# Substitutions in a minibinder against a Brassica GRF-type protein

The target was a GRF-type domain-containing protein from Brassica, or possibly one domain of it. Its site ran along a helical stretch from Ala63 to Arg89 and took in the neighbouring strand residues Ile34, Gly44, Arg45, Leu46 and Tyr48.

Target sequence: MSSSSCVSRNSHKRRLNAERGTPKQCWCGEPCYISTSGTFTNPGRLYYCCGKGYNKRHLFKWADDCLVEEVDDINSLISGMNKDISEFRLNVAQLEKEIEVMKTASEGKGEE

The binder had 69 residues and faced the site with its first and third helices.

Starting binder: SELRKSILRRLQEDVKIAARHFPGSPNARQFKKDVDELAKVVDADKETFVKALEKTIKSLQAVLALRNQ

Predicted complex (target, then binder):
Amino acid sequence: MSSSSCVSRNSHKRRLNAERGTPKQCWCGEPCYISTSGTFTNPGRLYYCCGKGYNKRHLFKWADDCLVEEVDDINSLISGMNKDISEFRLNVAQLEKEIEVMKTASEGKGEE
Amino acid sequence: SELRKSILRRLQEDVKIAARHFPGSPNARQFKKDVDELAKVVDADKETFVKALEKTIKSLQAVLALRNQ
Repeated sequence: MSSSSCVSRNSHKRRLNAERGTPKQCWCGEPCYISTSGTFTNPGRLYYCCGKGYNKRHLFKWADDCLVEEVDDINSLISGMNKDISEFRLNVAQLEKEIEVMKTASEGKGEE
Repeated sequence: SELRKSILRRLQEDVKIAARHFPGSPNARQFKKDVDELAKVVDADKETFVKALEKTIKSLQAVLALRNQ
């Protein structure tokens, strides 16, 4: 049980790919906690974990991996917002052209 | 909008993580500054918000670059 924690890290990295975003709760129902790794390979690295236990079936996710996913998610949102801005500008430009056409046609009729 | 406020709340939590993980880092301080400025424009026009958000993501990316040091 206690010796499986090293193997659990490989399982936790795989679970990171299966559950996206900053975790709020372990799938066992316990709230998640943030802690700091003391291992030789990950010294000082923050991670989310479950308070009920440290094994393959409980939450483990590196906090910096959550931030990488955050960047990706927000960049996707930015791309969508920029597309919306571009569509709005095109619609305004088209309406301005339509107004100018109507104005010119009305001015031609009024001269008669 | 609710989307913009949701994005802001996420980034405000991320500032806490960045500051804890990289204490004293100028990059973490700049990221916090950019999130604070983003909060001031959360209700501004969409283009103003998006430009501030782009700046904020660049500073978060700069924080993440510290992982390779």

All structures and binding effects described here were computed, not measured. Every substitution was made in the binder, and each mutant was compared with the parent sequence, meaning the best design up to that point. Residues belong to the binder unless assigned to the target.

## Arginine 10 to glutamate, aspartate 14 to proline

Following these substitutions, the target was predicted to be bound far worse than by the parent sequence. Arg10 had formed salt bridges with target Glu70 and Asp73, and Asp14 had rested against target Leu67 and Glu70. The mutant had no reliable placement. Glutamate may have been repelled by the acidic patch, and proline may have disrupted the first helix.

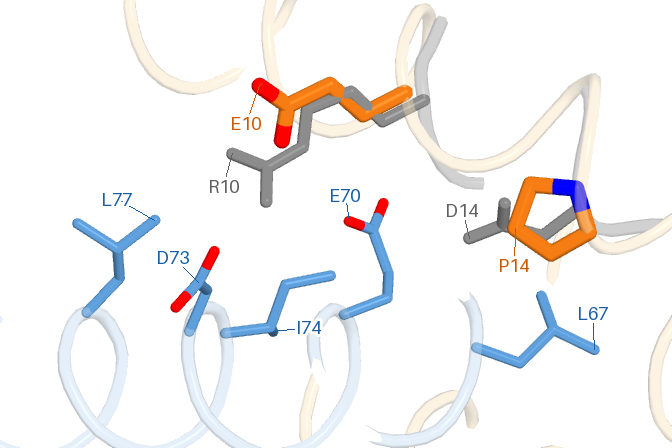
Arginine 10 to glutamate and aspartate 14 to proline, overlaid on the parent's pose near target Glu70 and Asp73, with old side chains gray, new ones orange and target residues blue. Dashes in these pictures mark polar contacts in a single prediction; the text goes by what most predictions agree on, which may be fewer bonds.

## Lysine 5 to alanine, lysine 46 to glutamine

This mutant was a stronger predicted binder and became the parent sequence. Position 5 made no lasting target contact in either form. Gln46 gave up lysine's salt bridge to target Asp84, kept the contact with target Ile85 and added target Met81. A neutral side chain may have suited that hydrophobic surface, although neither substitution was isolated.

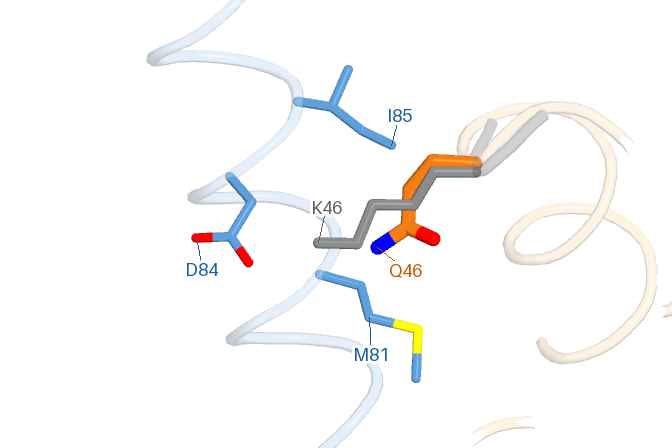
Lysine 46 to glutamine, with target Met81, Asp84 and Ile85.

## Alanine 18 to leucine, histidine 21 to glutamine, glutamine 30 to glutamate, aspartate 45 to glutamate

With these substitutions, the target was expected to find the binder a tighter partner, and all four were carried forward. Leu18 reached target Leu67, which alanine had not. Gln21 kept histidine's packing on target Arg45 and Leu46, and added hydrogen bonds to the target's Leu46 backbone and Asp64. Its flexible amide, able to donate and accept hydrogen bonds, plausibly suited this junction of strand and helix. Positions 30 and 45 stayed out of steady contact.

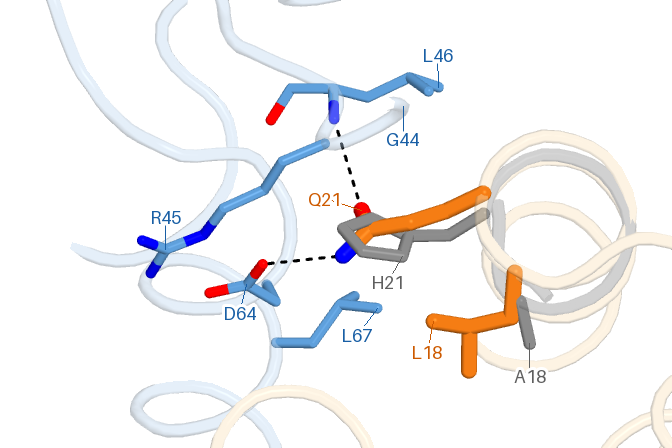
Histidine 21 to glutamine and alanine 18 to leucine, with target Arg45, Leu46, Asp64 and Leu67.

## Isoleucine 57 to glutamate, leucine 64 to phenylalanine

Against the parent sequence, this pair was computed to be far weaker. Glu57 still touched target Ile74, reached target Ile78 and hydrogen-bonded to target Asn75, but placing a charge between isoleucines probably carried a desolvation cost. Phe64 kept target Leu67 and Val68 while losing leucine's contact with target Asp64.

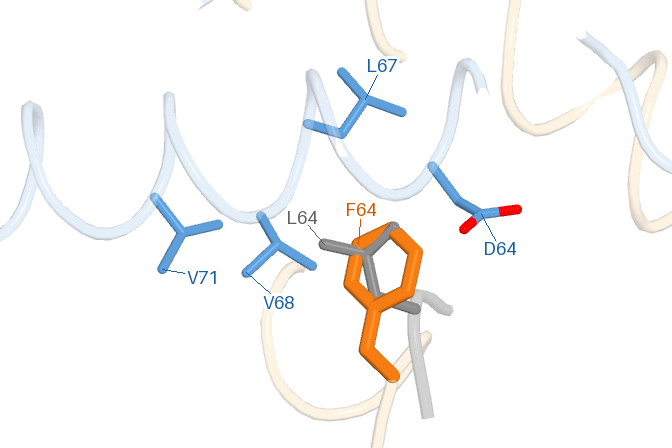
Leucine 64 to phenylalanine, with target Asp64, Leu67, Val68 and Val71.

## Leucine 53 to isoleucine, arginine 67 to alanine

Predicted binding was greatly weakened relative to the parent sequence. Ile53 met target Ile74 and Ile78 as leucine had, though its branching may have fitted the helix less well. Ala67 still touched target Asp64 but lost arginine's salt bridges to target Asp64 and Asp65. Either substitution could have been responsible.

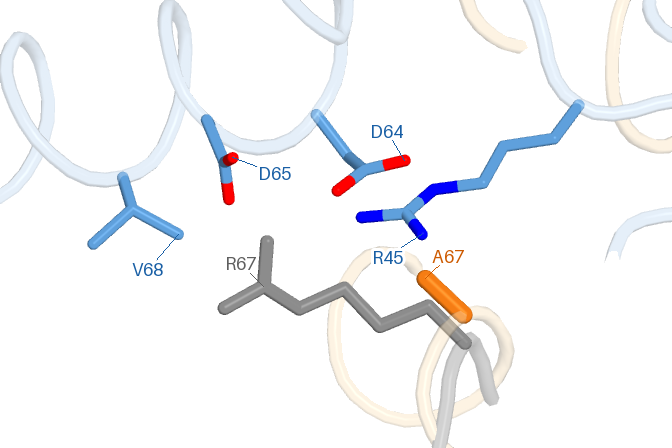
Arginine 67 to alanine, with target Arg45, Asp64 and Asp65.

## Aspartate 14 to leucine, glutamate 47 to isoleucine, valine 50 to leucine, glutamine 61 to valine

After these substitutions, the target was predicted to be bound much less well, and the binder's position became uncertain. In the parent, Asp14 touched target Leu67, Glu47 paired with target Arg89, Val50 met target Met81 and Ile85, and Gln61 met target Val71. Isoleucine could not preserve the salt bridge, but no single cause could be assigned.

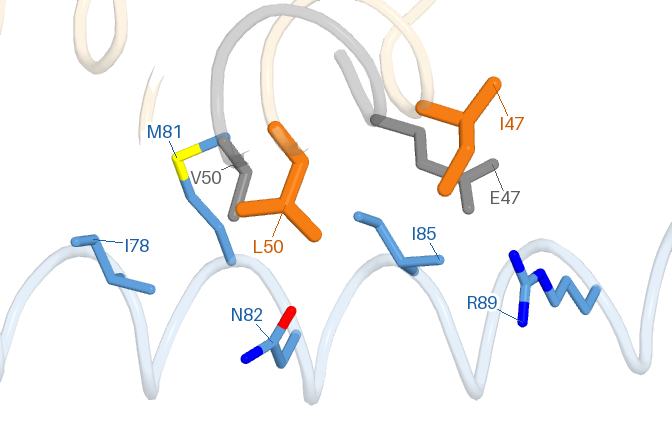
Valine 50 to leucine and glutamate 47 to isoleucine, with target Met81, Ile85 and Arg89.

## Leucine 3 to methionine, leucine 11 to valine, isoleucine 17 to phenylalanine, leucine 53 to phenylalanine

This mutant was a far weaker binder in the modelling, with no dependable docked arrangement. Leu11 and Leu53 had both packed against target Ile74, while Leu3 grazed target Leu77 and Ile17 skimmed the surface around target Ile34 and Leu46. All stayed hydrophobic, suggesting that size and shape mattered too.

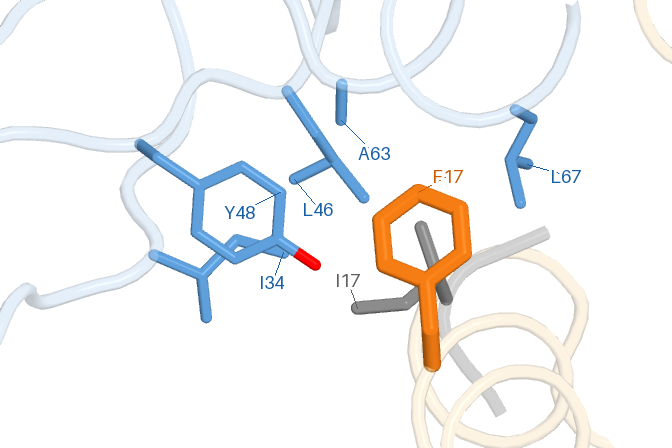
Isoleucine 17 to phenylalanine, with target Ile34, Leu46, Tyr48 and Leu67.

## Aspartate 14 to isoleucine, glutamate 47 to aspartate

The target was expected to find this mutant an essentially unchanged partner, so the parent sequence stayed. Ile14 packed against target Leu67 and Glu70, removing a negative charge close to the latter. Asp47 kept the salt bridge to target Arg89 but no longer reached target Ile85. The effects may have been small or offsetting.

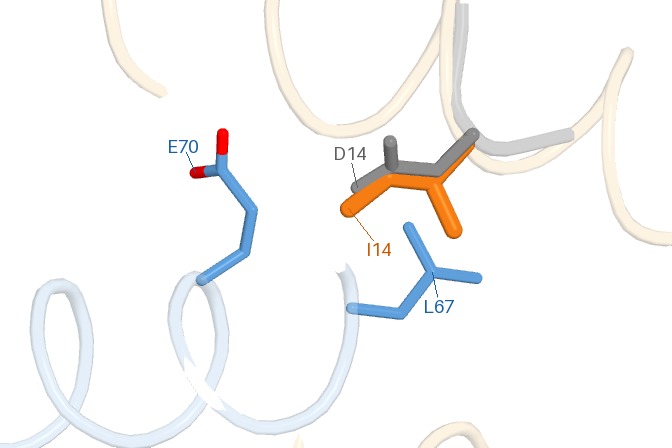
Aspartate 14 to isoleucine, with target Leu67 and Glu70.

## Leucine 53 to glutamine, leucine 64 to phenylalanine

Compared with the parent sequence, the prediction was far weaker, and the complex was poorly defined. Leu53 had covered target Ile74 and Ile78, and Leu64 had covered target Asp64, Leu67 and Val68. Phe64 had allowed docking earlier, so the polar Gln53 was a plausible further liability.

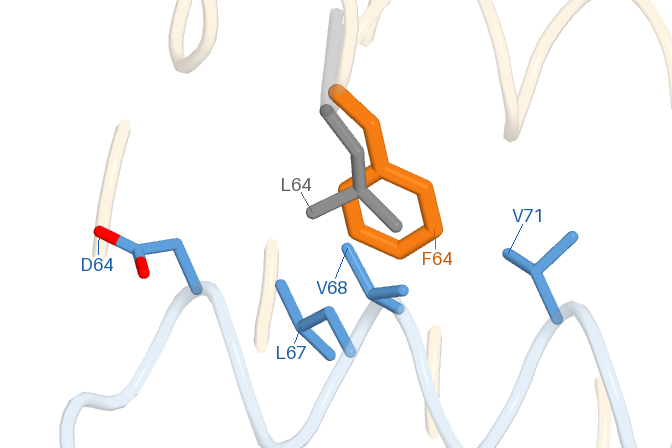
Leucine 64 to phenylalanine, with target Asp64, Leu67 and Val68.

## Leucine 3 to arginine, glutamate 47 to aspartate

Computed binding fell sharply, and no trustworthy orientation emerged. Asp47 had been tolerated alongside Ile14, which pointed tentatively to Arg3. Although Leu3 only brushed target Leu77, a charge there may have disturbed the hydrophobic edge or the binder's own fold.

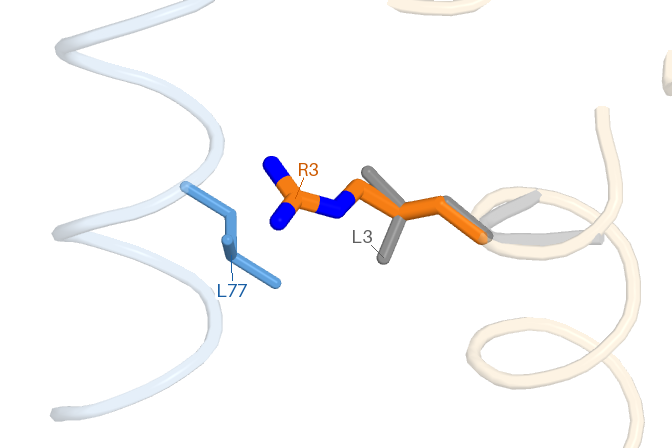
Leucine 3 to arginine, overlaid on the parent's pose beside target Leu77.

## Alanine 5 to lysine, leucine 18 to alanine, glutamine 21 to histidine, glutamate 45 to aspartate

Following these reversions, the target was predicted to be bound worse than by the parent sequence. Ala18 lost target Leu67, and His21 kept only its packing on target Leu46, without glutamine's hydrogen bonds. Positions 5 and 45 made no steady contact, so the losses at 18 and 21 were the likelier cause.

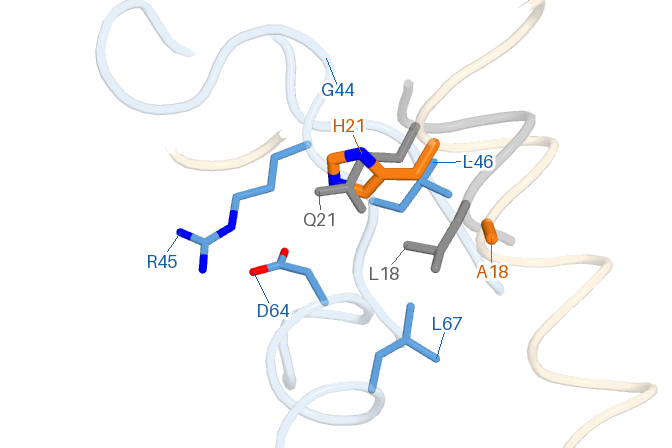
Glutamine 21 to histidine and leucine 18 to alanine, with target Leu46, Asp64 and Leu67.

## Arginine 10 to tyrosine, valine 50 to proline, glutamine 61 to methionine, arginine 67 to histidine

This mutant was about as effective a predicted binder as the parent sequence, which was retained. Arg10 by now only grazed target Glu70, as did tyrosine. Met61 kept target Val71, Pro50 kept target Met81 but lost target Ile85, and His67 touched target Asp64 without salt bridges. Those bridges thus seemed dispensable here, perhaps because arginine also sat unfavorably near target Arg45. The contacts did not explain why a helical proline was tolerated.

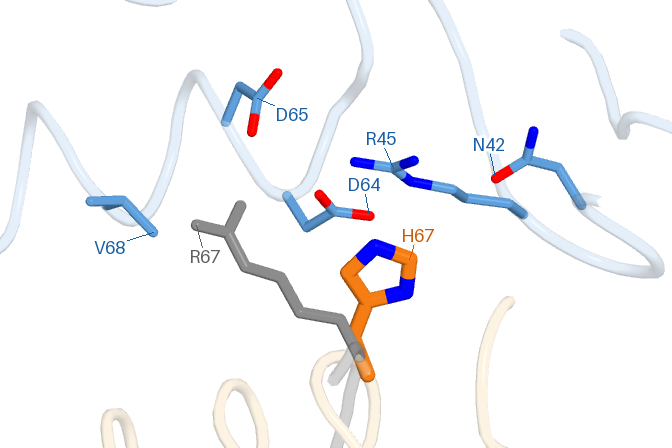
Arginine 67 to histidine, with target Arg45, Asp64 and Asp65.

## Glutamine 21 to methionine, phenylalanine 49 to glutamine

With this pair, the target was expected to find a much looser partner. Met21 packed against target Leu46, Ala63 and Asp64 but lacked glutamine's hydrogen bonds. Gln49 scarcely reached target Met81, which phenylalanine had covered, and Leu53 lost target Ile74. Both ends of the interface probably suffered, despite new contacts from Ser1.

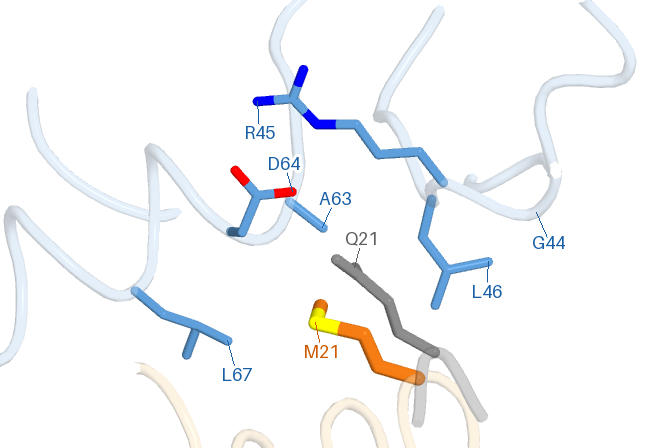
Glutamine 21 to methionine, with target Leu46, Ala63 and Asp64.

## Valine 50 to methionine, arginine 67 to histidine

Against the parent sequence, this mutant was modelled as weaker. Met50 kept target Met81 but exchanged target Ile85 for Ile78, and Gln46 lost target Met81. His67 replaced the salt bridges with a hydrogen bond to target Asp64 and packing on target Arg45. Since His67 had been tolerated in other company, the longer Met50 was the likelier cause.

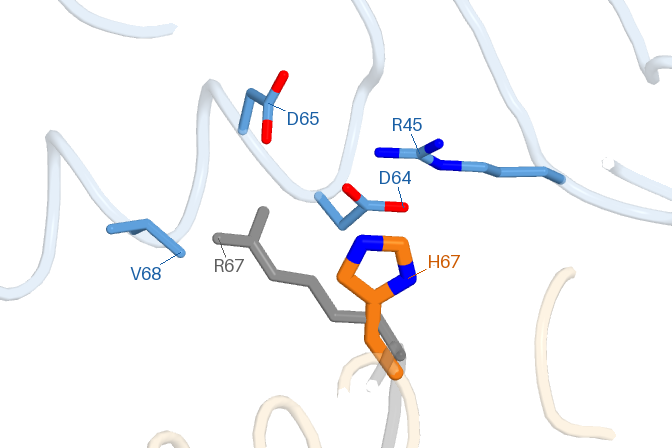
Arginine 67 to histidine, with target Arg45, Asp64, Asp65 and Val68.

## Valine 50 to isoleucine, leucine 60 to valine

Predicted binding was roughly unchanged, and neither substitution was kept. Ile50 held target Met81 but not target Ile85, while Val60 met target Val71 as leucine had. These similar aliphatic side chains apparently sufficed, even though Gln46 and Phe49 lost target Met81.

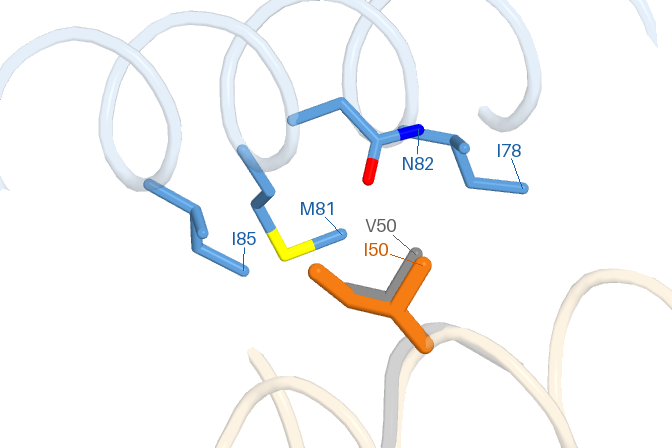
Valine 50 to isoleucine, with target Ile78, Met81 and Ile85.

## Leucine 11 to alanine, valine 50 to leucine, leucine 53 to arginine, arginine 67 to asparagine

After these substitutions, the target was predicted to be bound far worse, with no settled binding mode. Ala11 shortened a side chain that had packed on target Ile74, and Arg53 brought a charge to the same hydrophobic patch. That plausibly undermined the centre of the interface, though Leu50 and Asn67 could also have contributed.

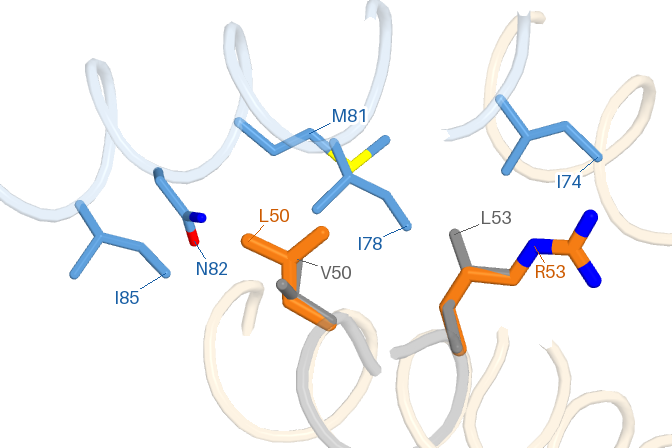
Valine 50 to leucine and leucine 53 to arginine, with target Ile74, Ile78, Met81 and Ile85.

## Arginine 10 to methionine, aspartate 14 to glutamate, glutamate 47 to lysine, arginine 67 to glutamate

This mutant was a much weaker predicted binder and could not be placed with confidence. The charge reversals would have turned salt bridges into repulsions, with Lys47 facing target Arg89 and Glu67 facing target Asp64 and Asp65. Glu14 kept a negative charge near target Glu70, while Met10 replaced only a marginal contact.

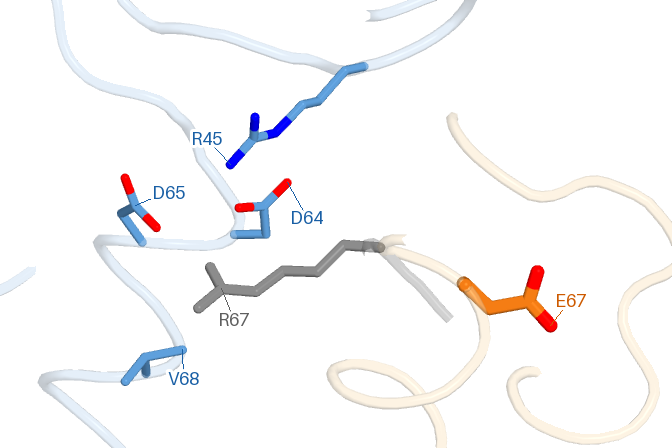
Arginine 67 to glutamate, overlaid on the parent's pose near target Arg45, Asp64 and Asp65.

## Leucine 18 to alanine, glutamine 21 to histidine

The target was expected to find this mutant a far looser partner. Ala18 lost target Leu67, while His21 packed on target Arg45 and Leu46 without the hydrogen bonds. This isolated the value of Leu18 and Gln21 as a pair, though not individually. The contacts did not explain why the drop exceeded that of the broader reversion.

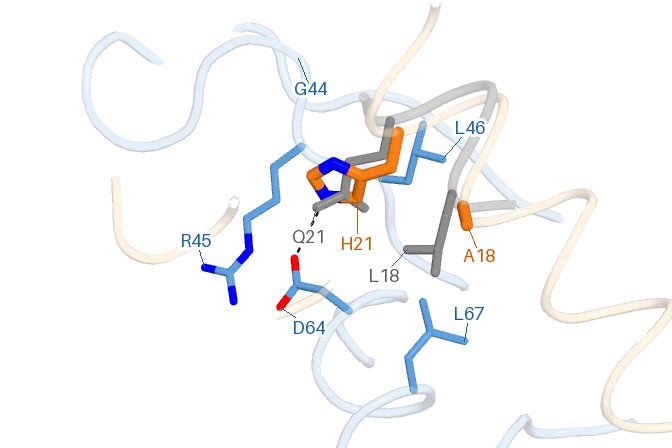
Glutamine 21 to histidine and leucine 18 to alanine, with target Arg45, Leu46, Asp64 and Leu67.

## Arginine 10 to histidine, arginine 20 to lysine

Against the parent sequence, this pair was computed to be stronger, and it was carried forward. His10 only skimmed target Glu70, and Lys20 packed against target Leu46, each as arginine had. The contacts did not account for the gain.

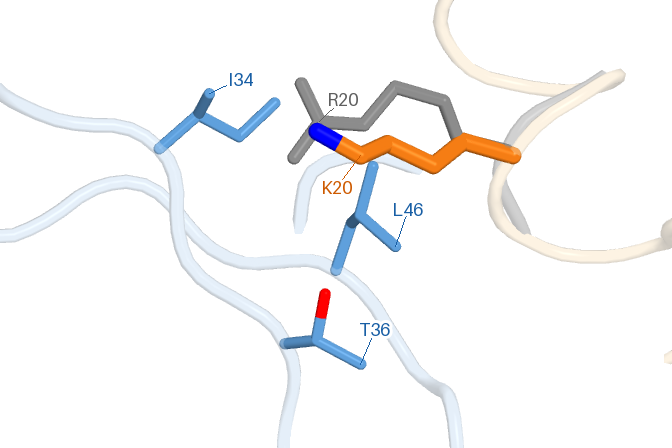
Arginine 20 to lysine, with target Ile34, Thr36 and Leu46.

## The final design and what the target favored

That mutant was the best overall, with a confidently modelled interface and far better predicted binding than the start. It carried Ala5, His10, Leu18, Lys20, Gln21, Glu30, Glu45 and Gln46.

Final binder: SELRASILRHLQEDVKILAKQFPGSPNAREFKKDVDELAKVVDAEQETFVKALEKTIKSLQAVLALRNQ

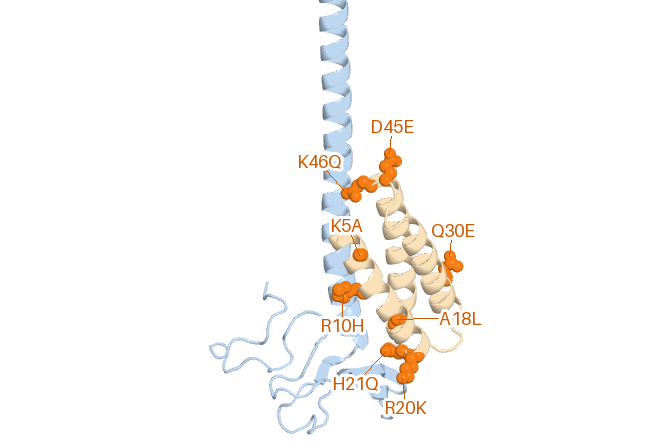
The final complex, with the target pale blue, the binder pale orange and side chains that differ from the start as orange spheres.

The predictions favored aliphatic side chains along the target's hydrophobic helical face: Leu3 and Ile7 on target Leu77, Leu11, Leu53 and Ile57 around target Ile74, Leu60 on target Val71, and Leu64 on target Leu67 and Val68. Around target Met81 and Ile85, they favored neutral Gln46, aromatic Phe49 and a compact residue at 50. Near the strands, the clearest preference was for Leu18 against target Leu67 together with Gln21, hydrogen-bonded to the target's Leu46 backbone and Asp64.

At the edges, the predictions favored an acid at 47 facing target Arg89 and arginine, or in one combination histidine, at 67 facing target Asp64. Positions 10, 14 and 61 accepted some variety. The changes to avoid, all inferred from combined substitutions, were charged or polar residues on the hydrophobic face, reshaping at 11, 53 or 64, charge reversals at 47 and 67, and loss of the Leu18 and Gln21 pair.